Antibody substitutions at the surface of a DUF1826 protein

The target is a DUF1826 domain-containing protein from Gammaproteobacteria, or possibly one domain of it: MSTIAQIRPEPTSEPNPANSFARQQLGAERDSLLAIFEPDVNLAVWQRALAPAIDSYCKRLLDQLSLPLQRMLPIQDIADALTEALPAGDGKTDFIGDIQLLADIFACLMDCPQLGLRLRVLDKPMCPKFHTDHLLCRLVCTYSGPATEWHGGLIARPETTMQLQTADVALLKGSGWDGSQCHAISHRSPASSGKRLLLTLDPVW

The starting antibody Fv, numbered sequentially along each chain, is: VH: EVQLVESGGGLVQPGGSLRLSCAASEFNFSKVTMSWVRQAPGKGLEWVSVILSSSNKYYADSVKGRFTISRDNSKNTLYLQMNSLRAEDTGVYYCARIPMDAFFYWGQGTLVTVSS VL: DIQMTQSPSSLSASVGDRVTITCQASQDVYDYLNWYQQKPGKAPKLLIFDTTALNTGVPSRFSASGSGTDFTFTISSLQPEDIATYYCHQGYDYPWTFGQGTRLEIK

This is the structural model for those sequences.
Amino acid sequence: MSTIAQIRPEPTSEPNPANSFARQQLGAERDSLLAIFEPDVNLAVWQRALAPAIDSYCKRLLDQLSLPLQRMLPIQDIADALTEALPAGDGKTDFIGDIQLLADIFACLMDCPQLGLRLRVLDKPMCPKFHTDHLLCRLVCTYSGPATEWHGGLIARPETTMQLQTADVALLKGSGWDGSQCHAISHRSPASSGKRLLLTLDPVW
Amino acid sequence: EVQLVESGGGLVQPGGSLRLSCAASEFNFSKVTMSWVRQAPGKGLEWVSVILSSSNKYYADSVKGRFTISRDNSKNTLYLQMNSLRAEDTGVYYCARIPMDAFFYWGQGTLVTVSS
Amino acid sequence: DIQMTQSPSSLSASVGDRVTITCQASQDVYDYLNWYQQKPGKAPKLLIFDTTALNTGVPSRFSASGSGTDFTFTISSLQPEDIATYYCHQGYDYPWTFGQGTRLEIK
Repeated sequence: MSTIAQIRPEPTSEPNPANSFARQQLGAERDSLLAIFEPDVNLAVWQRALAPAIDSYCKRLLDQLSLPLQRMLPIQDIADALTEALPAGDGKTDFIGDIQLLADIFACLMDCPQLGLRLRVLDKPMCPKFHTDHLLCRLVCTYSGPATEWHGGLIARPETTMQLQTADVALLKGSGWDGSQCHAISHRSPASSGKRLLLTLDPVW
Repeated sequence: EVQLVESGGGLVQPGGSLRLSCAASEFNFSKVTMSWVRQAPGKGLEWVSVILSSSNKYYADSVKGRFTISRDNSKNTLYLQMNSLRAEDTGVYYCARIPMDAFFYWGQGTLVTVSS
Repeated sequence: DIQMTQSPSSLSASVGDRVTITCQASQDVYDYLNWYQQKPGKAPKLLIFDTTALNTGVPSRFSASGSGTDFTFTISSLQPEDIATYYCHQGYDYPWTFGQGTRLEIK
């Protein structure tokens, strides 16, 4: 039985960016991502499952992707770049289609013509300490293996540390977000051993 | 094509002030992180300051309290106000644009000379 | 503050040689490591970001590897136009810091 991250109860007082709990919005619909535009929300999550073809391809990719894919490119060039870089196999087209879907959604939400795309296989925690991103917003999705851990308060504790599920699509509000009434979301690589396939998207204007 | 043009450099005595400007074009200036990087004659690169699209600001310890980074989004212009200038502040000052945590775009630089 | 140490500080090589420059961070910078080229009298130019990714328009003879604290930059076959000073830079944490630079000359 997987632990589904719950929508946090509303605070009993108004959020204070320095000392208050920001809100996080999780839900099974794509529209859950729209909550990122609420001034007191620092994390928005679309909880989903991968199609079996994508899931299988991504598990094989853990052993087949020898170099990370990191590109700054226009949205319309993403599918071709992935086709050239990724190994052949069943589910490749479906996987590329899913990444293109996430790129289209994120570019639409950010109103940006380009994305910084990173697709990496990680076998050790990349960033094992909690940190915030300094850009405006980052999209993350773990396609295989353990997903990103996050923490809603200012001080991380084991009992308040949360974890995204594999396939969850999360928007991480960074310290560059204009008009925020809350702190940027703190997140880290999961501490668990094992390989993971991580996609991140940065908006580029 | 040219996207960043610095100006405002010159000769100034120690203790003096200068304001550098960086005119930006051909991108959505209000959405991007901007930075100043300097280089003393014959020396390496030194990061000076960064301003996020949220207007959060960070400074190198060597300039903290003396330099102020700012932006005017209506004019697509980045500024660096340099006060209490010292001889070691002499160098070429570059403005830079930072997607993906790296300096992808650089201006041509403006020379600041602090000398009596 | 994260200190970045490049080696060597200067290097002389012949056209066609393989050139290697190293960069060490005083603490883990993960994959947030970038390489810049600066030709005399010019602004720096980003060659490699995210440890290994070639920037648009950068020739394939340039490459880089590493993670954590130890990073390597390589020119597989040195060309005359590669005369420059090369810098590593960590983009992980403020203050952002550069290596001291490696001046590359042709014999």

All structures and binding effects described here are a model's predictions, plausible but not measured.

The design VH Ser53Asp/Tyr105Arg with VL Phe49Tyr ranks far lower than the starting antibody. VH Ser53 hydrogen-bonds to the backbone of target Gly176, whereas Asp only grazes this loop. VH Arg105 gives up a faint contact with target Met72, VL Tyr49 sits more loosely against target Gln70, and the pose shifts. Any of these changes may contribute, and the starting antibody remains the current lead.

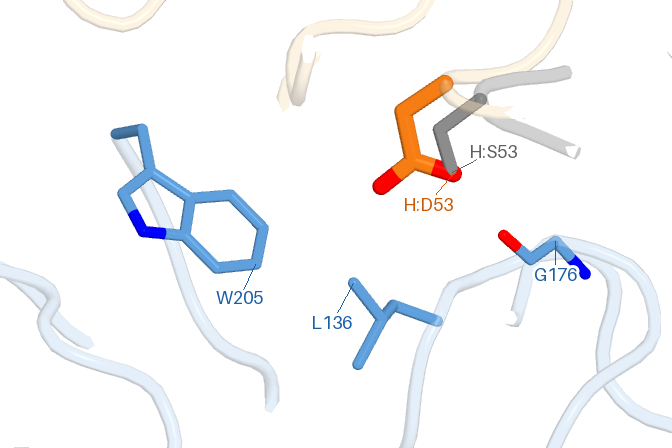
VH Ser53Asp near target Leu136, Gly176 and Trp205, with the old side chain gray, the new one orange and target residues blue. In every panel, a dashed line is a polar contact in that particular model; the text goes by what most predictions agree on, which may be fewer bonds.

VH Tyr58Arg/Phe104Leu with VL Tyr30Thr is predicted to impair binding. The ring of VL Tyr30 lies against target Met126, Cys127 and Pro128, and the short Thr has no lasting contact. VH Leu104 still meets target Met72, while VH position 58 stays marginal. Uncovering the nonpolar loop is a plausible cause, though not an isolated one.

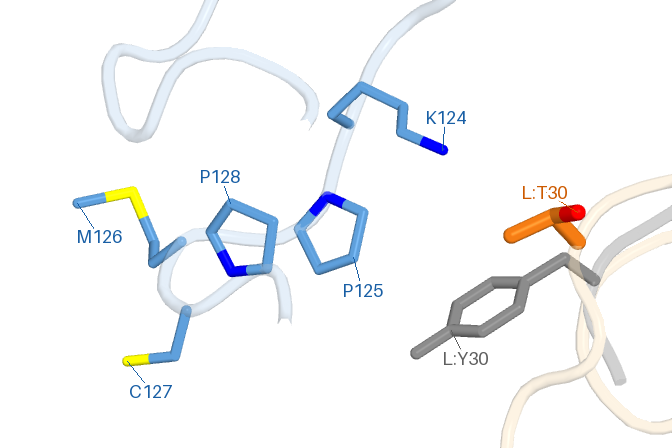
VL Tyr30Thr beside the target stretch from Lys124 to Pro128.

With VH Ser54Asn/Ile98Val, predicted affinity decreases. Asn54 keeps the serine's hydrogen bond to the backbone of target Ser175, trades the one to Gly176 for one to Trp177, and reaches Asp178. Neither residue at VH position 98 engages the target steadily. VL Tyr30 and Tyr32 lose hold of target Pro128 and Met126, respectively, but the contacts offer no clear explanation.

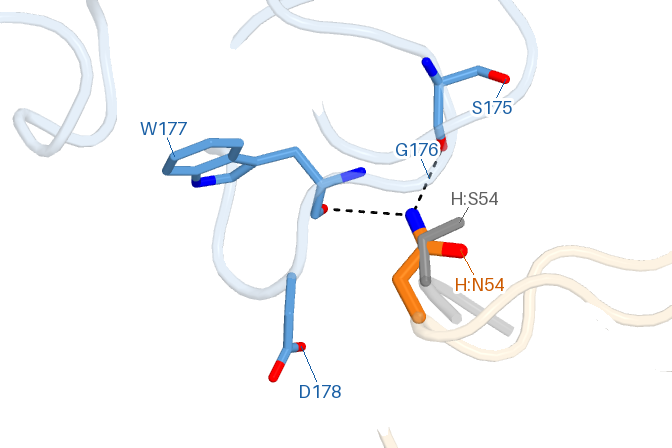
VH Ser54Asn with target Ser175, Gly176, Trp177 and Asp178.

VH Phe27Leu/Arg97Ile with VL Asp50Asn is inferior by the score. Ile cannot reproduce the hydrogen bond from VH Arg97 to the backbone of target Trp205, and VH Leu27 loses a glancing contact with the same residue. At VL position 50, the neutral amide reduces a salt bridge with target Arg118 to a hydrogen bond. The pose shifts, perhaps because polar anchors weaken on both chains.

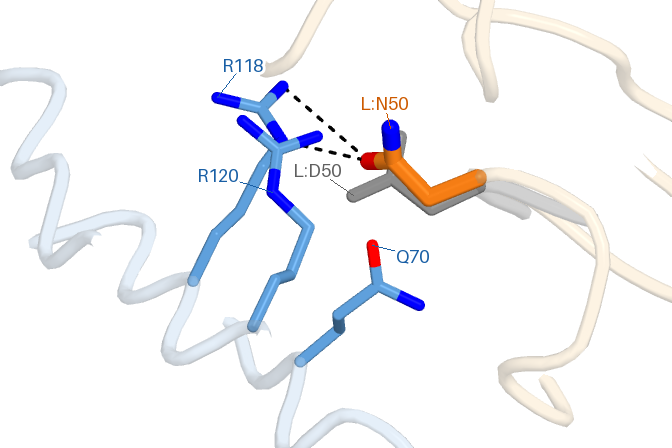
VL Asp50Asn among target Gln70, Arg118 and Arg120.

VH Ser54Asp with VL Tyr30Phe ranks about level with the current lead and is not retained. VL Phe30 still covers target Met126 and Pro128, suggesting that the ring matters more than the hydroxyl. VH positions 53 and 54 lose their hydrogen bonds to the target's Ser175–Gly176 backbone, while VH Asp101 gains a salt bridge with target Arg118. Those hydrogen bonds are apparently dispensable or compensated.

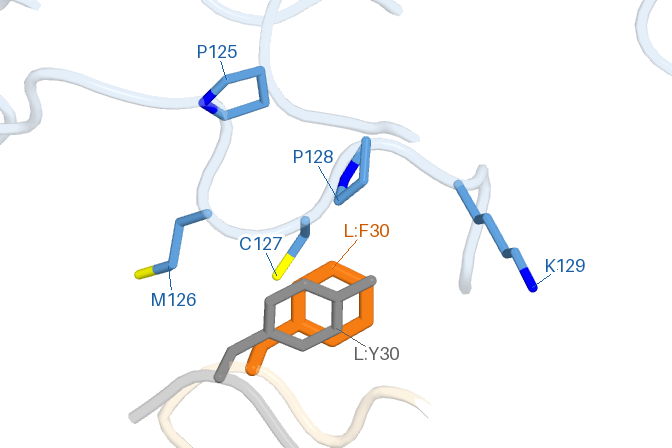
VL Tyr30Phe alongside the target loop from Pro125 to Lys129.

VH Asn28Arg with VL Gly91Ser/Tyr94Glu is computed to be favorable and becomes the current lead. VH Arg28 preserves the contact with target Trp205, and its long, cationic side chain adds a salt bridge to Asp111. VL Glu94 leaves target His134, where Tyr rested, and VL Ser91 has no steady partner. In the shifted pose, VH Met100 reaches target Arg71 and VH Asp101 pairs with target Arg118. The added charge pairing may account for the gain, although no substitution is tested alone.

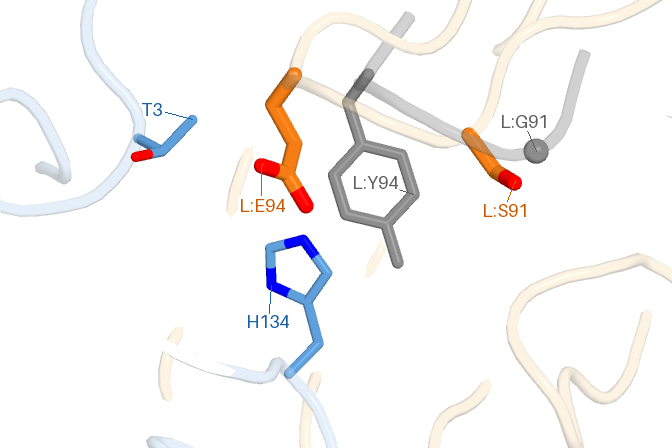
VL Tyr94Glu/Gly91Ser with target Thr3 and His134.

VL Phe49Ser/Tyr92Asp leaves predicted affinity essentially unchanged and is set aside. Ser49 hydrogen-bonds to target Gln70 in place of the ring contact, and Asp92 turns a faint contact with target Lys129 into a salt bridge. The pose moves, however, and contacts with target Arg71, Met126 and Val204 are lost, possibly canceling any benefit.

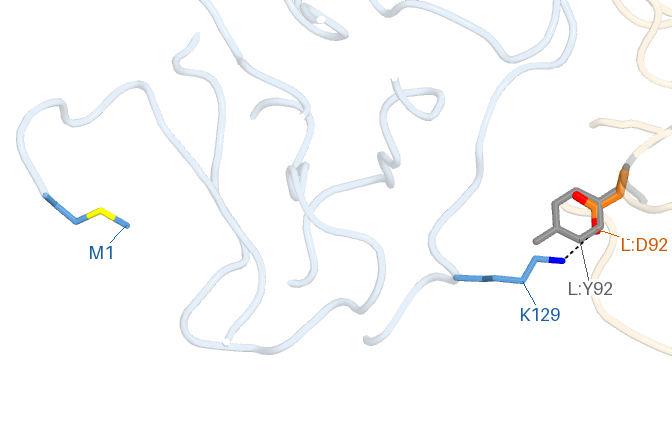
VL Tyr92Asp with target Met1 and Lys129.

VH Lys31Asp with VL Tyr30Trp ranks lower than the current lead. VH Asp31 still meets target Trp205, and VL Trp30 still covers target Met126 and Pro128, so the contacts do not explain the decline. The charge reversal or the larger ring could be responsible.

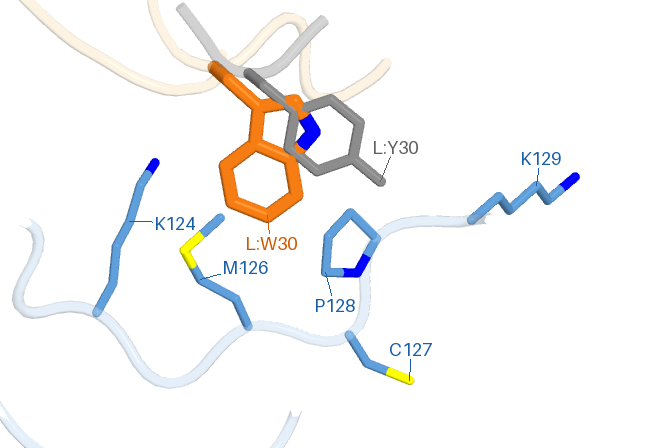
VL Tyr30Trp near target Lys124 and residues Met126 to Lys129.

The conservative pair VH Lys57Arg and VL Thr52Ser is computed to be neutral and is not kept. VH position 57 loses a tenuous contact with target Glu10, and VL Ser52 skims target Pro68 and Gln70 as Thr does. Both appear peripheral.

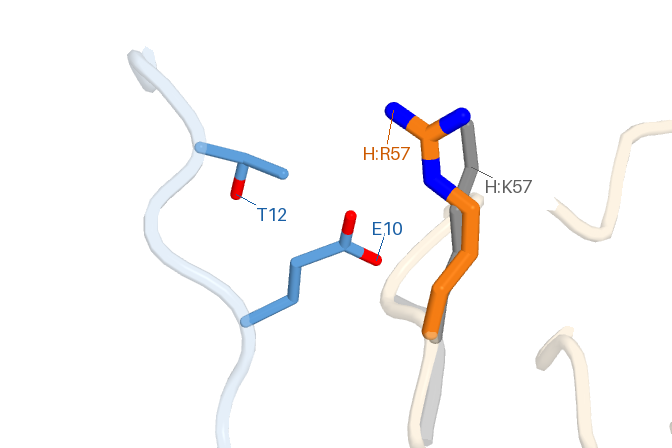
VH Lys57Arg with target Glu10 and Thr12.

VH Thr33Val/Pro99Ala with VL Glu94Ile scores much like the current lead, which stands. VH Val33 is as marginal at target His134 as Thr. The smaller VH Ala99 relinquishes most of the proline's contact with target Met72 and Val204, while VL Ile94 finds a hydrophobic partner in target Ile4. These effects may offset each other.

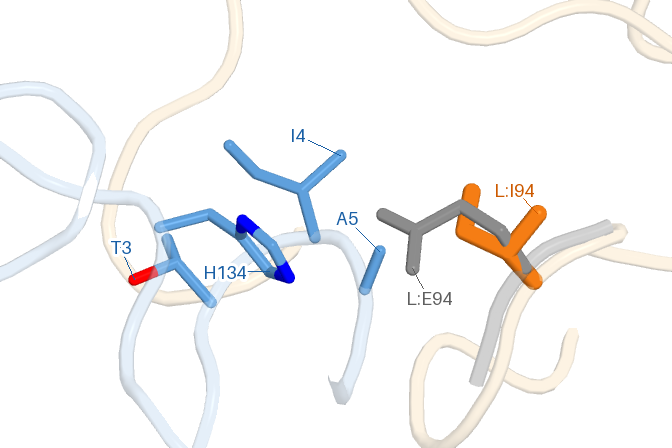
VL Glu94Ile near target Thr3, Ile4, Ala5 and His134.

VH Thr33Glu/Asn56Ile is predicted to improve binding and is carried forward as the current lead. Where Thr only brushes target His134, the longer Glu33 lies against it and forms a hydrogen bond. Ile56 exchanges a hydrogen bond to the backbone of target Ser175 for van der Waals contact, and VL Tyr32 gains contact with target Met1. Since Val at VH position 33 came with no gain, greater reach may help, though Ile56 could equally contribute.

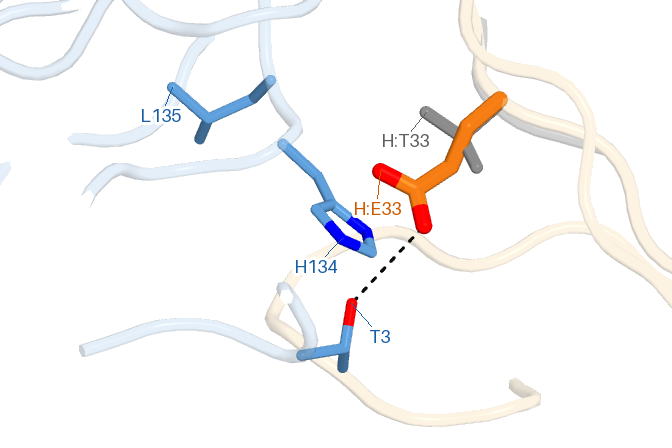
VH Thr33Glu with target Thr3, His134 and Leu135.

For VH Phe27Asp with VL Ser91Val/Tyr92Lys, predicted affinity holds steady, and the current lead is kept. None of the new residues has a stable target contact. Gone are a backbone hydrogen bond that VL Ser91 now makes with target Thr3, and the rings' light contacts with target Trp205, Lys129 and the N-terminal segment. These seem to contribute little.

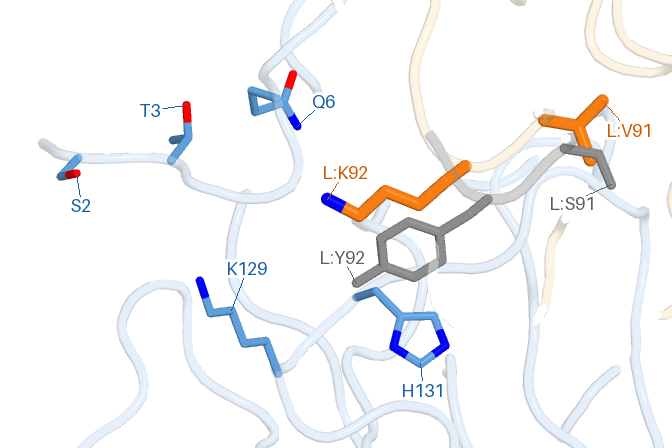
VL Tyr92Lys/Ser91Val near target Ser2, Thr3, Gln6, Lys129 and His131.

VH Arg28Gln/Leu52His/Tyr58Phe is computed to be unfavorable. Gln28 stays against target Trp205 but lacks the charge to pair with Asp111. His52 gains a hydrogen bond to the backbone of target His134 while losing the leucine's contact with Ser175, and Phe58 comes away from target Ile4. The result is consistent with a useful Arg28 salt bridge, without isolating it.

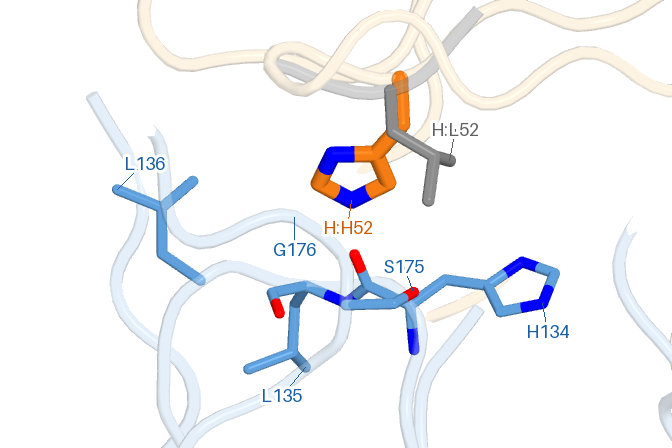
VH Leu52His between target His134–Leu136 and Ser175–Gly176.

VH Glu33Ile with VL Glu94Ile/Trp96Glu is comparable by the score and is not adopted. VH Ile33 gives up the hydrogen bond to target His134 but lies against both His134 and Leu135. VL Glu96 loses the indole's contact with that histidine, and VL position 94 remains marginal. Filling the space beside His134 may therefore matter more than hydrogen bonding to it.

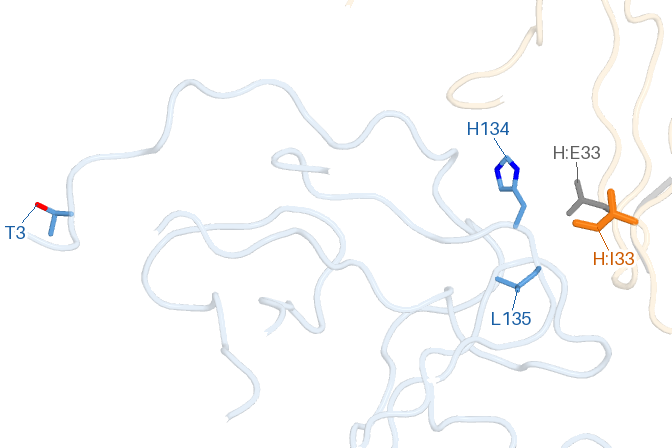
VH Glu33Ile with target Thr3, His134 and Leu135.

With VH Met100Gln/Phe104Val and VL Phe49Ile, predicted affinity decreases sharply. VH Met100 spreads across target Arg71, Met72, Gly116 and Arg118. The polar Gln keeps the latter two and hydrogen-bonds to Gln70, but abandons Arg71 and Met72. VH Val104 also withdraws from target Met72, and VH Asp101 loses its salt bridge to target Arg118. VL Ile49 retains contact with target Gln70, so the likelier cause is the loss of hydrophobic cover over the target's strands.

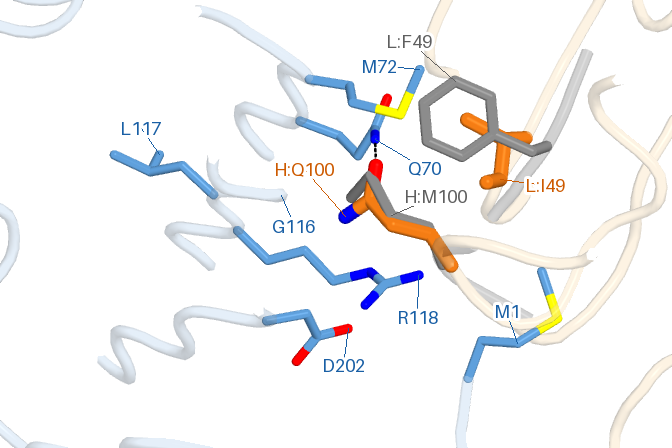
VH Met100Gln and VL Phe49Ile near target Gln70, Met72, Gly116–Arg118 and Asp202.

VH Lys31Met/Ser53Tyr is inferior by the score. Met31 keeps the contact with target Trp205 but drops the positive charge. Tyr53 replaces the hydrogen bond to target Gly176 with broader contact across Leu136, Gly176 and Asp178, while VH Leu52 parts from target Ser175. Each replacement tried at VH positions 31 and 53 accompanies a decline, hinting at preferences for a cation and a small residue, respectively, though neither is varied alone.

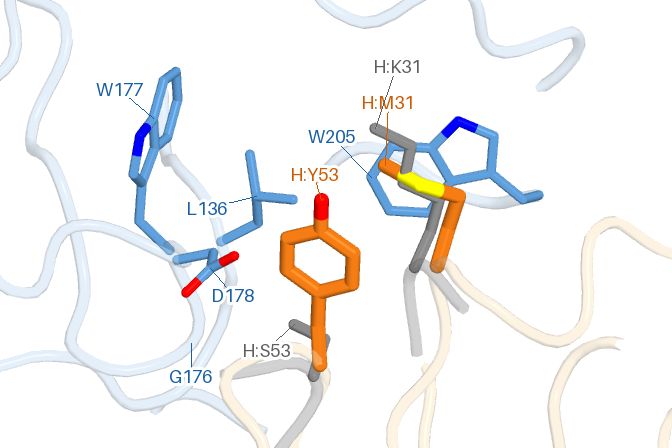
VH Ser53Tyr/Lys31Met with target Leu136, Gly176–Asp178 and Trp205.

The best design overall combines VH Asn28Arg/Thr33Glu/Asn56Ile with VL Gly91Ser/Tyr94Glu. It ranks far higher than the starting antibody, and its interface is predicted with confidence.

Its sequence is: VH: EVQLVESGGGLVQPGGSLRLSCAASEFRFSKVEMSWVRQAPGKGLEWVSVILSSSIKYYADSVKGRFTISRDNSKNTLYLQMNSLRAEDTGVYYCARIPMDAFFYWGQGTLVTVSS VL: DIQMTQSPSSLSASVGDRVTITCQASQDVYDYLNWYQQKPGKAPKLLIFDTTALNTGVPSRFSASGSGTDFTFTISSLQPEDIATYYCHQSYDEPWTFGQGTRLEIK

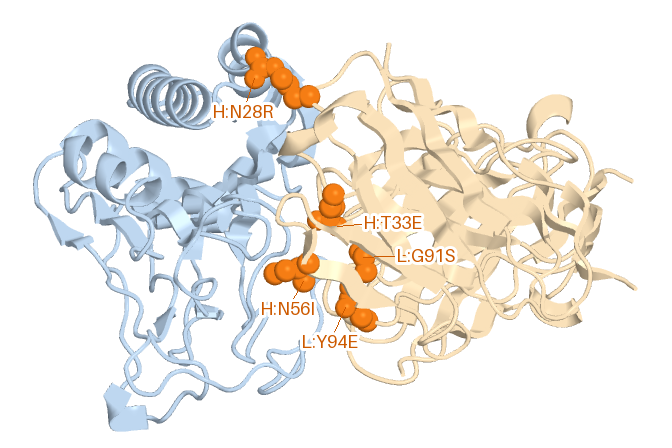
The final complex, with the target pale blue, the antibody pale orange and side chains that differ from the start as orange spheres.

The predictions favor a hydrophobic center bordered by complementary charges, with the caution that every design changes several residues at once. VH Met100 and Phe104 supply sizable nonpolar side chains over target Met72 and the neighboring strand. Acidic VH Asp101 and VL Asp50 meet target Arg118, with Asp101 also pairing with Arg138. Basic VH Arg28, Lys31 and Arg97 surround target Trp205, and Arg28 reaches Asp111.

Around this center, the predictions favor Tyr or Phe at VL position 30 against target Met126 and Pro128, Glu or Ile at VH position 33 beside target His134, and a small Ser at VH position 53 with Ile at 56 along the target's Ser175–Gly176 loop. VH position 57 and VL positions 52, 92 and 94 appear tolerant. The changes to avoid, by these predictions, are shrinking the hydrophobic center or making it polar, removing the anchoring charges, and enlarging VH Ser53, even when the replacement offers new contacts.